Side-chain swaps in an antibody against a bacterial DNA-binding domain protein

The target is a bacterial protein containing a methylated-DNA-[protein]-cysteine S-methyltransferase DNA binding domain. The site spans several helices and their neighbouring loops, and the binder is an antibody Fv.

Target sequence: MVDQDVLVERVLRAVEQVPPGRVVSYGDLAGLVGIGPRQVGSLMRHWGANVAWWRVTNHAGDFPADLLARARPHWEREGIEVKPNGLGCRIAAYRVDLEQLARDYACATDGLGGSDTAG

Starting antibody: VH: QVQLVQSGAEVKKPGASVKVSCKASGYTFIDAIINWVRQATGQGLEWMGWMYPHDGQTGYAQKFQGRVTMTRNTSISTAYMELSSLRSEDTAVYYCAREEEPLLFEPDLGMDVWGQGTTVTVSS VL: QSVLTQPPSVSAAPGQKVTISCSGSSSNIGFFDVYWYQQLPGTAPKLLIYSNNNRPSGIPDRFSGSKSGTSATLGITGLQTGDEADYYCGTNDSSLLTSLVFGGGTKLTVL

Backbone model:
């Protein structure tokens, strides 16, 4: 049985490794953690308020309007540009280096339950 | 109007393969996930897998791993599901269903638009 | 072999109320949101309830959903003959990582 607290922590630690000025999609995180995009979305909805949630978007870089208003000050501070249509950020221009993210994630989750692998 | 229109009924022999198409209209095809679900006569719904049209990423139910391939052609907004090594137990109606990508802190809508279904009959 | 257990059938008269249960575990209903789908005879399934208790546009408020612990419930009030259908719960499962799971379905008969 997969430990649910470890699963939550894996997703949150993955988000914590995204540097300021970079963004990641739900699909990117799903591939990194080894779960489905709907599962990532559910975990972020319930637990994501305490991490840099403005760096996590759908593949188009979009947020709902009220969340977009909350994200824009963070994006301005981090140099992340809003798309011409105003619905989200320019994710294609600011997507995190996924290979580097994977290495940082592996380090950040080393010794986390379920699988103890020396990195 | 968001719509998924599937290819017509198929009759196949055991051991053959079938490829069902699902053409999307009324929304931006690459912005949503396509699920495939089947239903044998008088039985419940069985999820087969999902496919992410913008990059082709898939996730398959373990039961179908090795027999199913889900693909798409984004230029014609069409998803495909191919099932190989057919058996009589694969006789079912096959559905495609759209699921929007998650949005942060928003409830996920689930499979909100379904195709009309494609009947696949496997008999000798 | 459904991970989620539903009664095979329920019945009630027009105008009455019914509930349809969906029993799971801590790895599915206890962890993830629950969805309900209606399948009228001879038609494709239709989304009825999403994220436990929300209704899509066009679904009347006599349909309701709830969840408690590892069980979910679909409620239907003011039953109409047009509600005669099969009803399925669905959710994710943390032990299946990439999979969606459905209940076995409940046939509602309106007598």
């Amino acid at each position: 049985m997969v430990d649910q607290d470890v699963l939550v922590e894996r997703v949150l630690r993955a988000v914590e490794q995204v540097p300021p000025g970079r963004v990641v999609s739900y699909g990117d995180l799903a591939g990194l953690v080894g779960i489905g995009p709907r599962q990532v979305g559910s975990l972020m909805r319930h637990w994501g308020a305490n991490v840099a949630w403005w760096r996590v978007t759908n593949h188009a870089g979009d947020f709902p309007a009220d969340l977009l208003a909350r994200a824009r000050p963070h994006w301005e501070r981090e140099g992340i540009e809003v798309k011409p249509n105003g619905l989200g950020c320019r994710i294609a221009a600011y997507r995190v280096d996924l290979e580097q993210l994977a290495r940082d994630y592996a380090c950040a989750t080393d010794g986390l339950g379920g699988s103890d692998t020396a990195g | 109007q968001v719509q998924l229109v599937q290819s017509g009924a198929e009759v196949k022999k055991p051991g053959a393969s079938v490829k069902v198409s699902c053409k999307a209209s009324g929304y931006t095809f690459i912005d949503a996930i396509i699920n495939w679900v089947r239903q044998a006569t008088g039985q419940g719904l069985e999820w087969m897998g999902w496919m992410y049209p913008h990059d082709g990423q898939t996730g398959y139910a373990q039961k179908f791993q090795g027999r199913v391939t889900m693909t798409r052609n984004t230029s014609i907004s069409t998803a495909y599901m191919e099932l190989s090594s057919l058996r009589s137990e694969d006789t079912a109606v096959y559905y495609c269903a759209r699921e929007e990508e998650p949005l942060l802190f928003e409830p996920d809508l689930g499979m909100d638009v379904w195709g009309q279904g494609t009947t696949v009959t496997v008999s000798s | 072999q459904s991970v989620l257990t539903q009664p095979p059938s329920v019945s009630a008269a027009p105008g009455q109320k019914v509930t349809i249960s969906c029993s799971g575990s801590s790895s599915n209903i206890g962890f993830f949101d629950v969805y309900w789908y209606q399948q009228l005879p001879g038609t494709a399934p239709k989304l009825l309830i999403y994220s436990n208790n929300n209704r899509p546009s066009g679904i009347p408020d006599r349909f309701s959903g709830s969840k408690s612990g590892t069980s979910a419930t679909l409620g239907i009030t003011g039953l109409q003959t047009g509600d005669e259908a099969d009803y399925y719960c669905g959710t994710n499962d943390s032990s299946l990582l990439t999979s969606l799971v459905f209940g076995g379905g409940t046939k509602l008969t309106v007598l």

Residues are numbered sequentially along each chain, without an antibody scheme. One target helix presents Pro37, Arg38, Met44 and Arg45, while a loop presents Asn58, His59, Phe63 and Pro64. All structures and outcomes here come from computation rather than measurement. Each trial is compared with the parent sequence, the best design up to that point.

1. For light-chain S94G, predicted binding to the target is steady. This CDR-L3 serine only grazes target Val2, Gln4, Leu7 and Gln39, and glycine still grazes all but Gln4. There seems to be little to lose with the hydroxyl, and the parent sequence stays as it is.

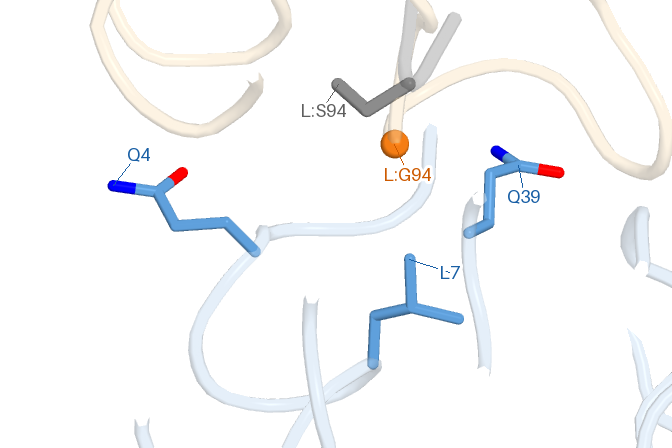
Light-chain S94G near target Gln4, Leu7 and Gln39, with old side chains in gray, new ones in orange and target residues in blue. In every panel, a dashed line is a polar contact in that particular model; a bond that most other predictions lack is treated as absent in the text.

2. With heavy-chain Y52L, modelled target binding is enhanced. The CDR-H2 tyrosine lies against target Gly27, whereas leucine rests on Pro37. A compact, branched hydrocarbon may fit the nonpolar proline ring better than the larger phenol fits its own spot. The swap is carried forward.

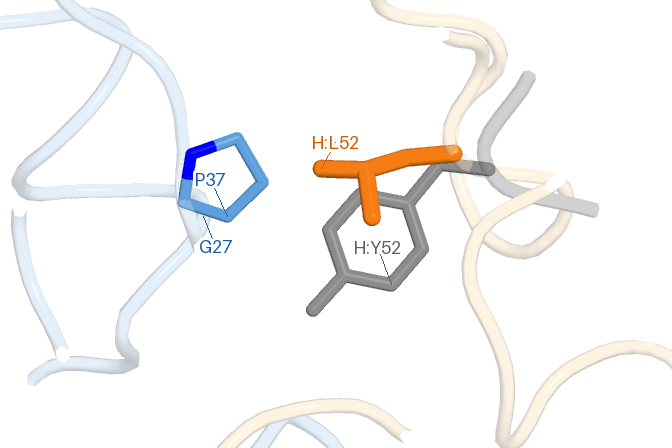
Heavy-chain Y52L with target Gly27 and Pro37.

3. The variant with heavy-chain E101Q and light-chain N92Y is predicted to be a worse binder than the parent sequence. In CDR-H3, Glu101 sits against target Asn58 and His59 and hydrogen-bonds to the His59 backbone, but neutral glutamine hardly reaches them. In CDR-L3, tyrosine keeps the asparagine's contact with target Gln39 and adds Arg38. The lost bond may outweigh the added contacts, though the swaps cannot be judged separately. Neither is kept.

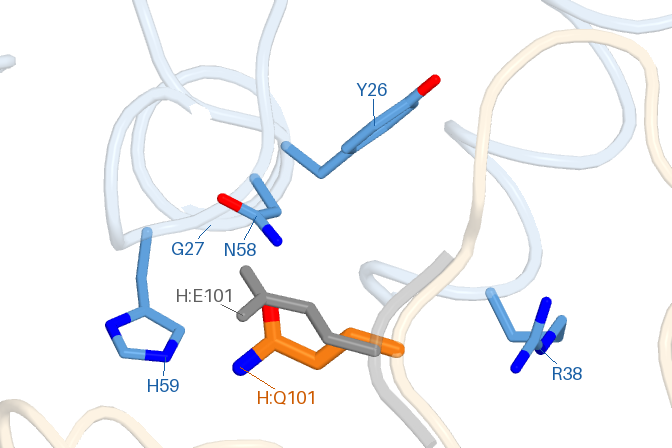
Heavy-chain E101Q with target Arg38, Asn58 and His59 among its neighbours.

4. Against the target, heavy-chain Q57S with P107Y performs far worse than the parent sequence in the prediction. Shortening CDR-H2 Gln57 removes its hydrogen bond to the target Gly27 backbone. CDR-H3 Pro107 skims target Arg45, while tyrosine leans on Arg38, and neighbouring heavy-chain Glu106 loses its backbone hydrogen bond to Arg45. Proline restricts the backbone, so replacing it may unsettle the loop, but either swap could be responsible. Both are dropped.

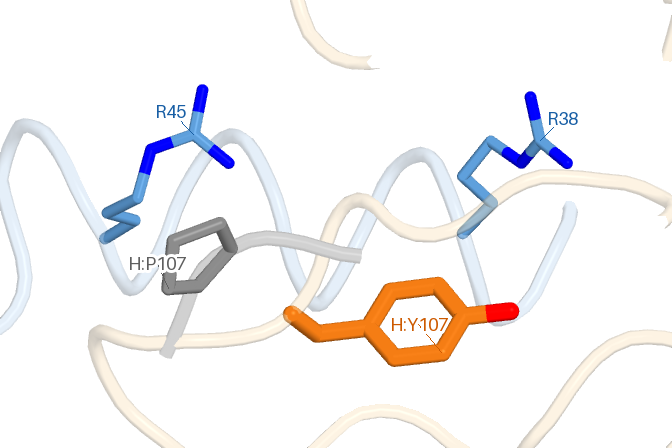
Heavy-chain P107Y with target Arg38 and Arg45.

5. According to the prediction, heavy-chain E99K makes the antibody far worse at holding the target. The CDR-H3 glutamate forms a salt bridge with target Arg38. Lysine still touches that arginine but brings a positive charge beside it. Turning attraction into repulsion probably explains the large loss, and Glu99 stays.

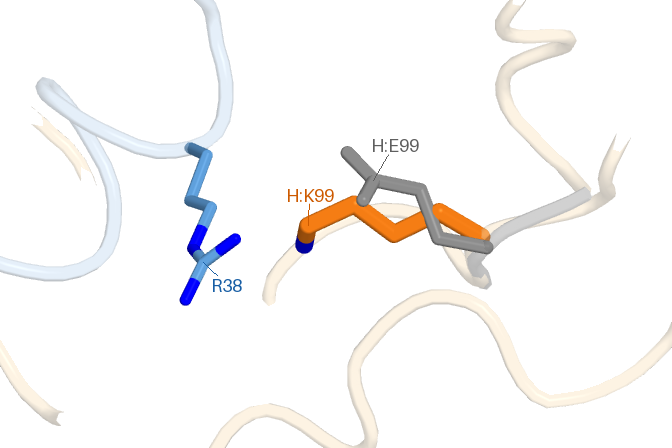
Heavy-chain E99K with target Arg38.

6. If heavy-chain H54L and light-chain L97D go ahead, the parent sequence is expected to remain much the better binder. In CDR-H2, leucine contacts target His59 as histidine does, and CDR-L3 position 97 has no consistent target contact in either form. Heavy-chain Glu106 loses its backbone bond to target Arg45, but the contacts at the swapped positions do not explain the drop. The pair is set aside.

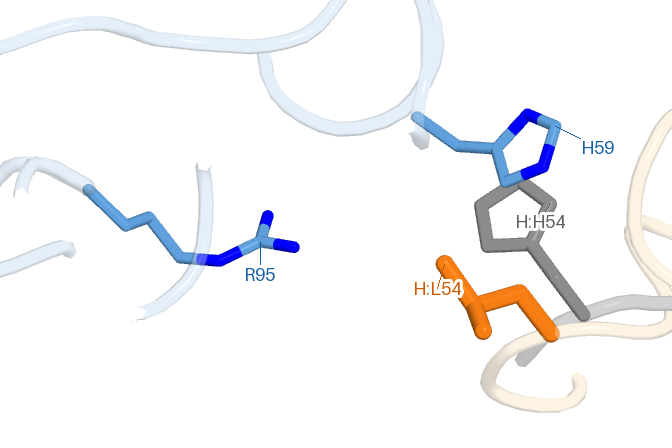
Heavy-chain H54L with target His59 and Arg95.

7. For heavy-chain I30N with light-chain S95W, computed binding is about unchanged. CDR-H1 position 30 trades packing against target His59 for a backbone hydrogen bond to it. In CDR-L3, tryptophan covers target Met1, which serine only brushes, and light-chain Leu97 gains contact with target Ile35. These changes may be minor or may cancel out, and neither swap is adopted.

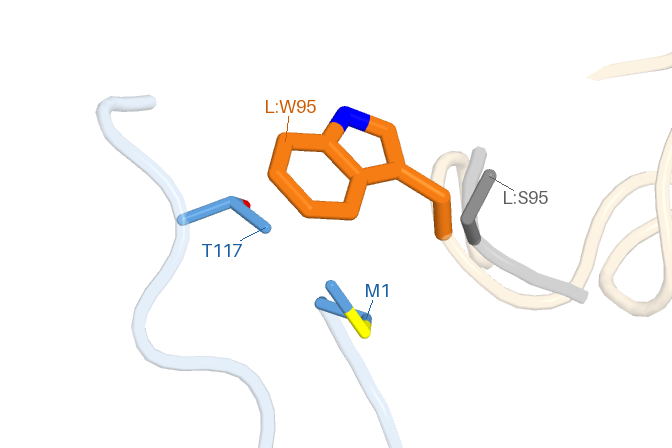
Light-chain S95W with target Met1 and Thr117.

8. With heavy-chain G110Q and light-chain S94M, predicted target binding is diminished. CDR-H3 position 110 makes only glancing contact with target Arg38 either way. In CDR-L3, methionine settles against target Gln4 and Leu7, which serine merely approaches, so the contacts do not explain the loss. Glutamine might strain a loop suited to glycine, but that swap is not tested alone. The parent sequence stands.

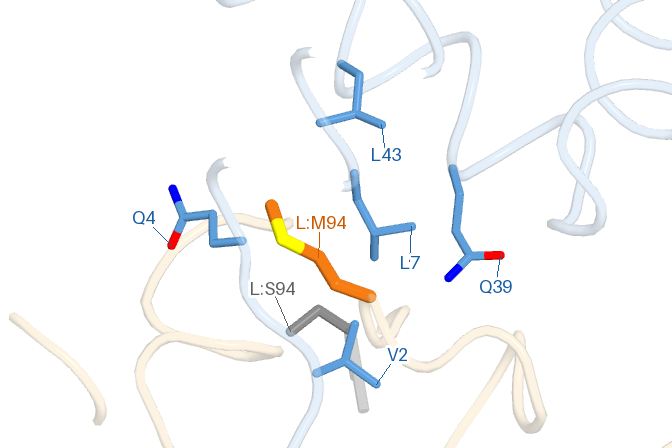
Light-chain S94M with target Val2, Gln4, Leu7, Gln39 and Leu43.

9. The heavy-chain I33A and L104I variant is modelled as a worse binder than the parent sequence. In CDR-H1, alanine gives up the isoleucine's contact with target Pro37. In CDR-H3, Ile104 keeps the leucine's backbone bond to target Tyr26 and its place among Met44, Trp53, Phe63 and Leu67, though heavy-chain Glu106 loses its bond to target Arg45. Reduced cover on Pro37 or altered branching in the pocket could each contribute. Neither swap is retained.

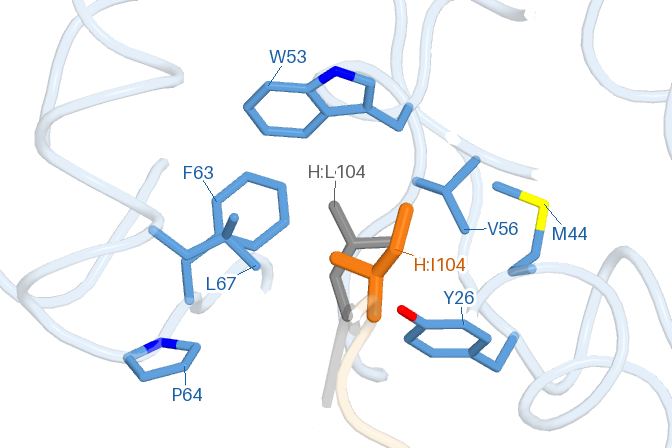
Heavy-chain L104I amid target residues including Tyr26, Met44, Trp53, Phe63 and Leu67.

10. Against the target, light-chain S26H is predicted to perform on par with the parent sequence. This CDR-L1 position hydrogen-bonds to target Gln4 through its backbone both before and after, which probably explains why the side chain matters little. Serine remains.

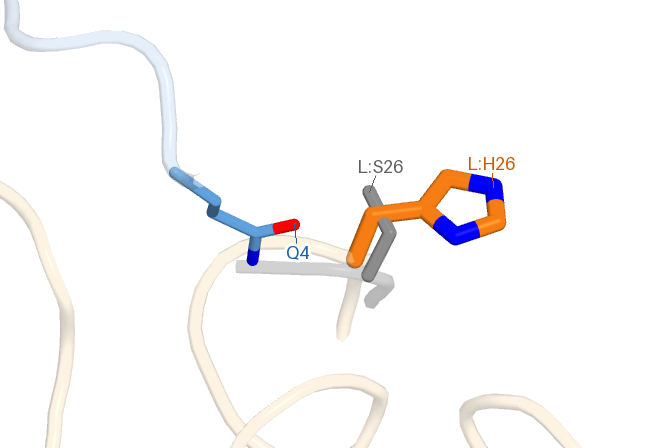
Light-chain S26H with target Gln4.

11. According to the prediction, heavy-chain H54S makes the antibody worse at holding the target. Serine still touches target His59, but nearby in CDR-H2, Leu52 loses its contact with target Pro37, while Gln57 gains a bond to the target Gly31 backbone. The histidine ring may meet His59 in a way that serine cannot, or help position the loop. The swap is dropped.

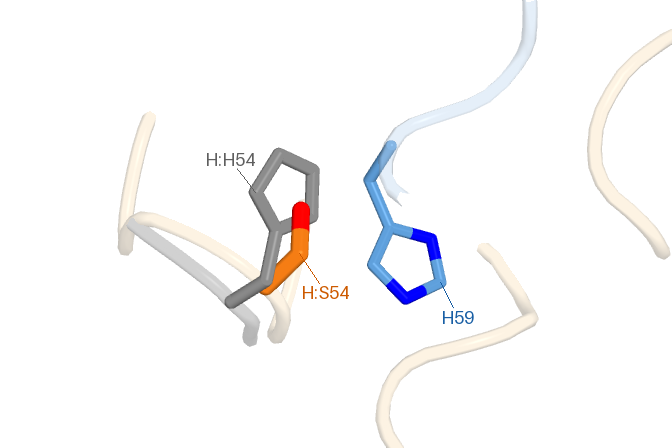
Heavy-chain H54S with target His59.

12. If heavy-chain E101H and F105T go ahead, the parent sequence is expected to be the better binder by far. CDR-H3 Phe105 nestles among target Met44, Arg45, Gly48, Ala49, Trp53 and Leu67, of which threonine reaches only Leu67. His101 lies against target Tyr26 and Asn58 without the glutamate's bond to the His59 backbone. In the same loop, Pro102 parts from target Tyr26, and Glu106 loses its bond to Arg45. Uncovering a largely hydrophobic patch and losing hydrogen bonds may both contribute. Neither swap is kept.

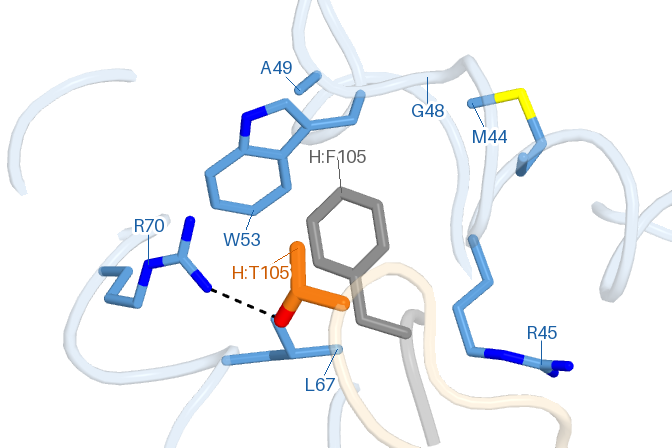
Heavy-chain F105T with target Met44, Arg45, Gly48, Ala49, Trp53, Leu67 and Arg70.

13. For heavy-chain H54L alone, predicted binding is far lower. Leucine again touches target His59, so the contacts offer no explanation, but this swap evidently suffices for a loss like that in trial 6. Since both small, polar serine and nonpolar leucine fall short, the position seems to favor histidine's flat, polar ring. His54 stays.

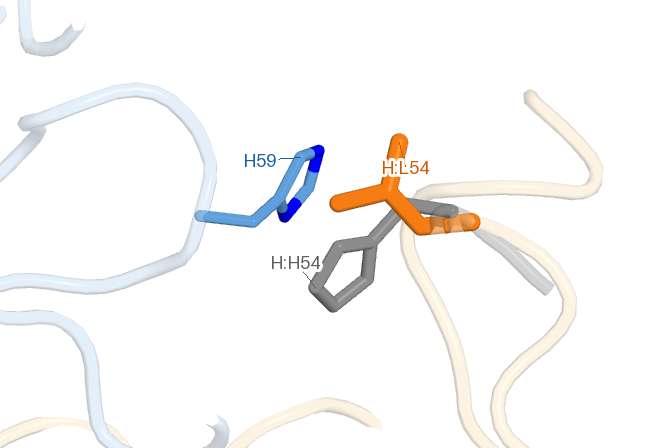
Heavy-chain H54L with target His59.

14. With heavy-chain L103Q and light-chain L100D, computed target binding is enhanced. CDR-L3 Leu100 scarcely meets target Arg38, whereas aspartate forms a salt bridge with it. In CDR-H3, glutamine keeps the leucine's contact with target Pro64 but leaves Asp62. Heavy-chain Gln57, Pro102 and Leu104 also gain contacts with target Gly31, Pro37 and Tyr26, respectively. The new charge pair is a plausible cause, although this trial cannot apportion the credit. Both swaps join the parent sequence.

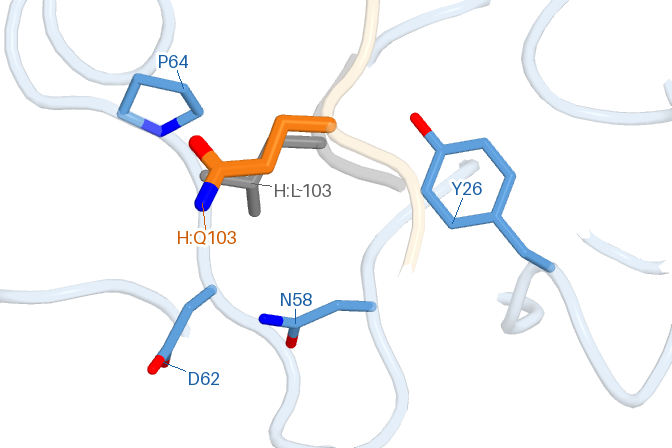
Heavy-chain L103Q with target Tyr26, Asn58, Asp62 and Pro64.

15. The heavy-chain E106F variant is predicted to be about as good a binder as the parent sequence. This CDR-H3 position loses its backbone hydrogen bond to target Arg45, and the new ring rests on Pro64. Nonpolar contact may compensate, or the bond may matter little by itself. The swap is not taken up.

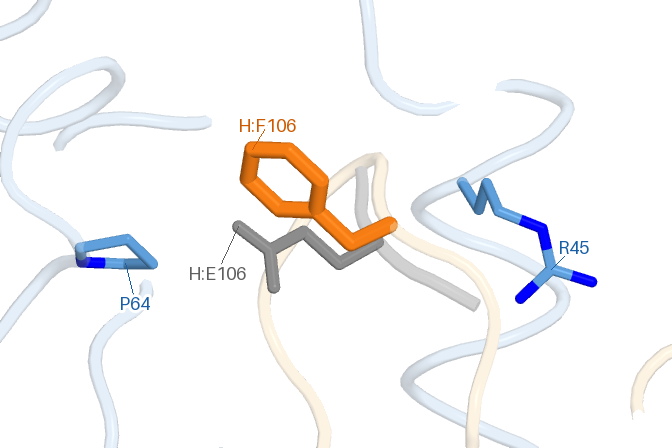
Heavy-chain E106F with target Arg45 and Pro64.

16. Against the target, heavy-chain Q103L with light-chain S95I performs on par with the parent sequence in the prediction. The restored CDR-H3 leucine contacts target Asp62 instead of Pro64, and the CDR-L3 isoleucine loses the serine's contact with target Met1. Other contacts shift in both directions. The tie suggests that light-chain Asp100 matters more than heavy-chain Gln103 in trial 14, though the accompanying swap leaves some doubt. The parent sequence is unchanged.

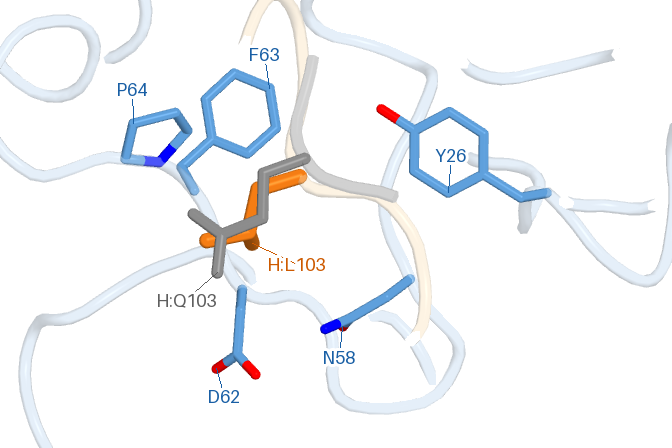
Heavy-chain Q103L with target Tyr26, Asn58, Asp62, Phe63 and Pro64.

The best design overall comes from trial 14 and carries heavy-chain Y52L and L103Q with light-chain L100D. It is predicted to bind far better than the starting antibody, and its interface is modelled with confidence.

Final antibody: VH: QVQLVQSGAEVKKPGASVKVSCKASGYTFIDAIINWVRQATGQGLEWMGWMLPHDGQTGYAQKFQGRVTMTRNTSISTAYMELSSLRSEDTAVYYCAREEEPQLFEPDLGMDVWGQGTTVTVSS VL: QSVLTQPPSVSAAPGQKVTISCSGSSSNIGFFDVYWYQQLPGTAPKLLIYSNNNRPSGIPDRFSGSKSGTSATLGITGLQTGDEADYYCGTNDSSLLTSDVFGGGTKLTVL

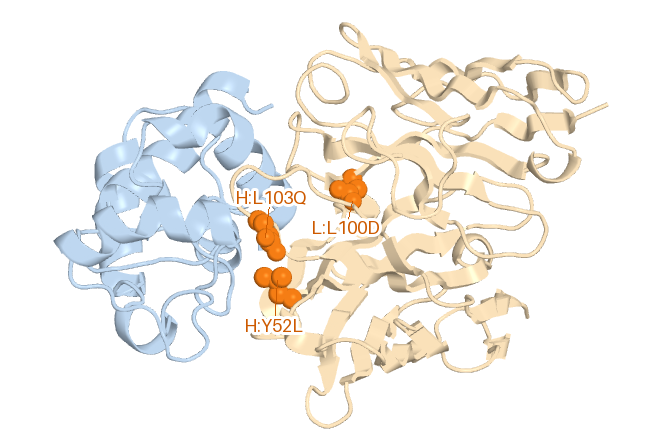
The whole final complex, with the target in pale blue, the antibody in pale orange and the side chains that differ from the start as orange spheres.

For this target, the predictions favor acidic partners for its arginines: heavy-chain Glu99 and light-chain Asp100 both pair with target Arg38, and light-chain Asp33, never varied, pairs with Arg45. They also favor large hydrophobic side chains in CDR-H3, with Leu104 and Phe105 against target Met44, Trp53 and Leu67, and aliphatic ones at heavy-chain 33 and 52 over target Pro37. Beside target His59, they prefer histidine at heavy-chain 54 and probably glutamate at 101. The evidence is most direct for heavy-chain 52, 54 and 99, since the other preferences rest on paired swaps.

The predictions argue against a positive charge beside target Arg38, against leucine or serine at heavy-chain 54 and, less certainly, against shrinking heavy-chain Phe105 or replacing Pro107. Light-chain 26 and 95 and heavy-chain 106 appear tolerant of the swaps tried, but extra bulk there brings no predicted gain.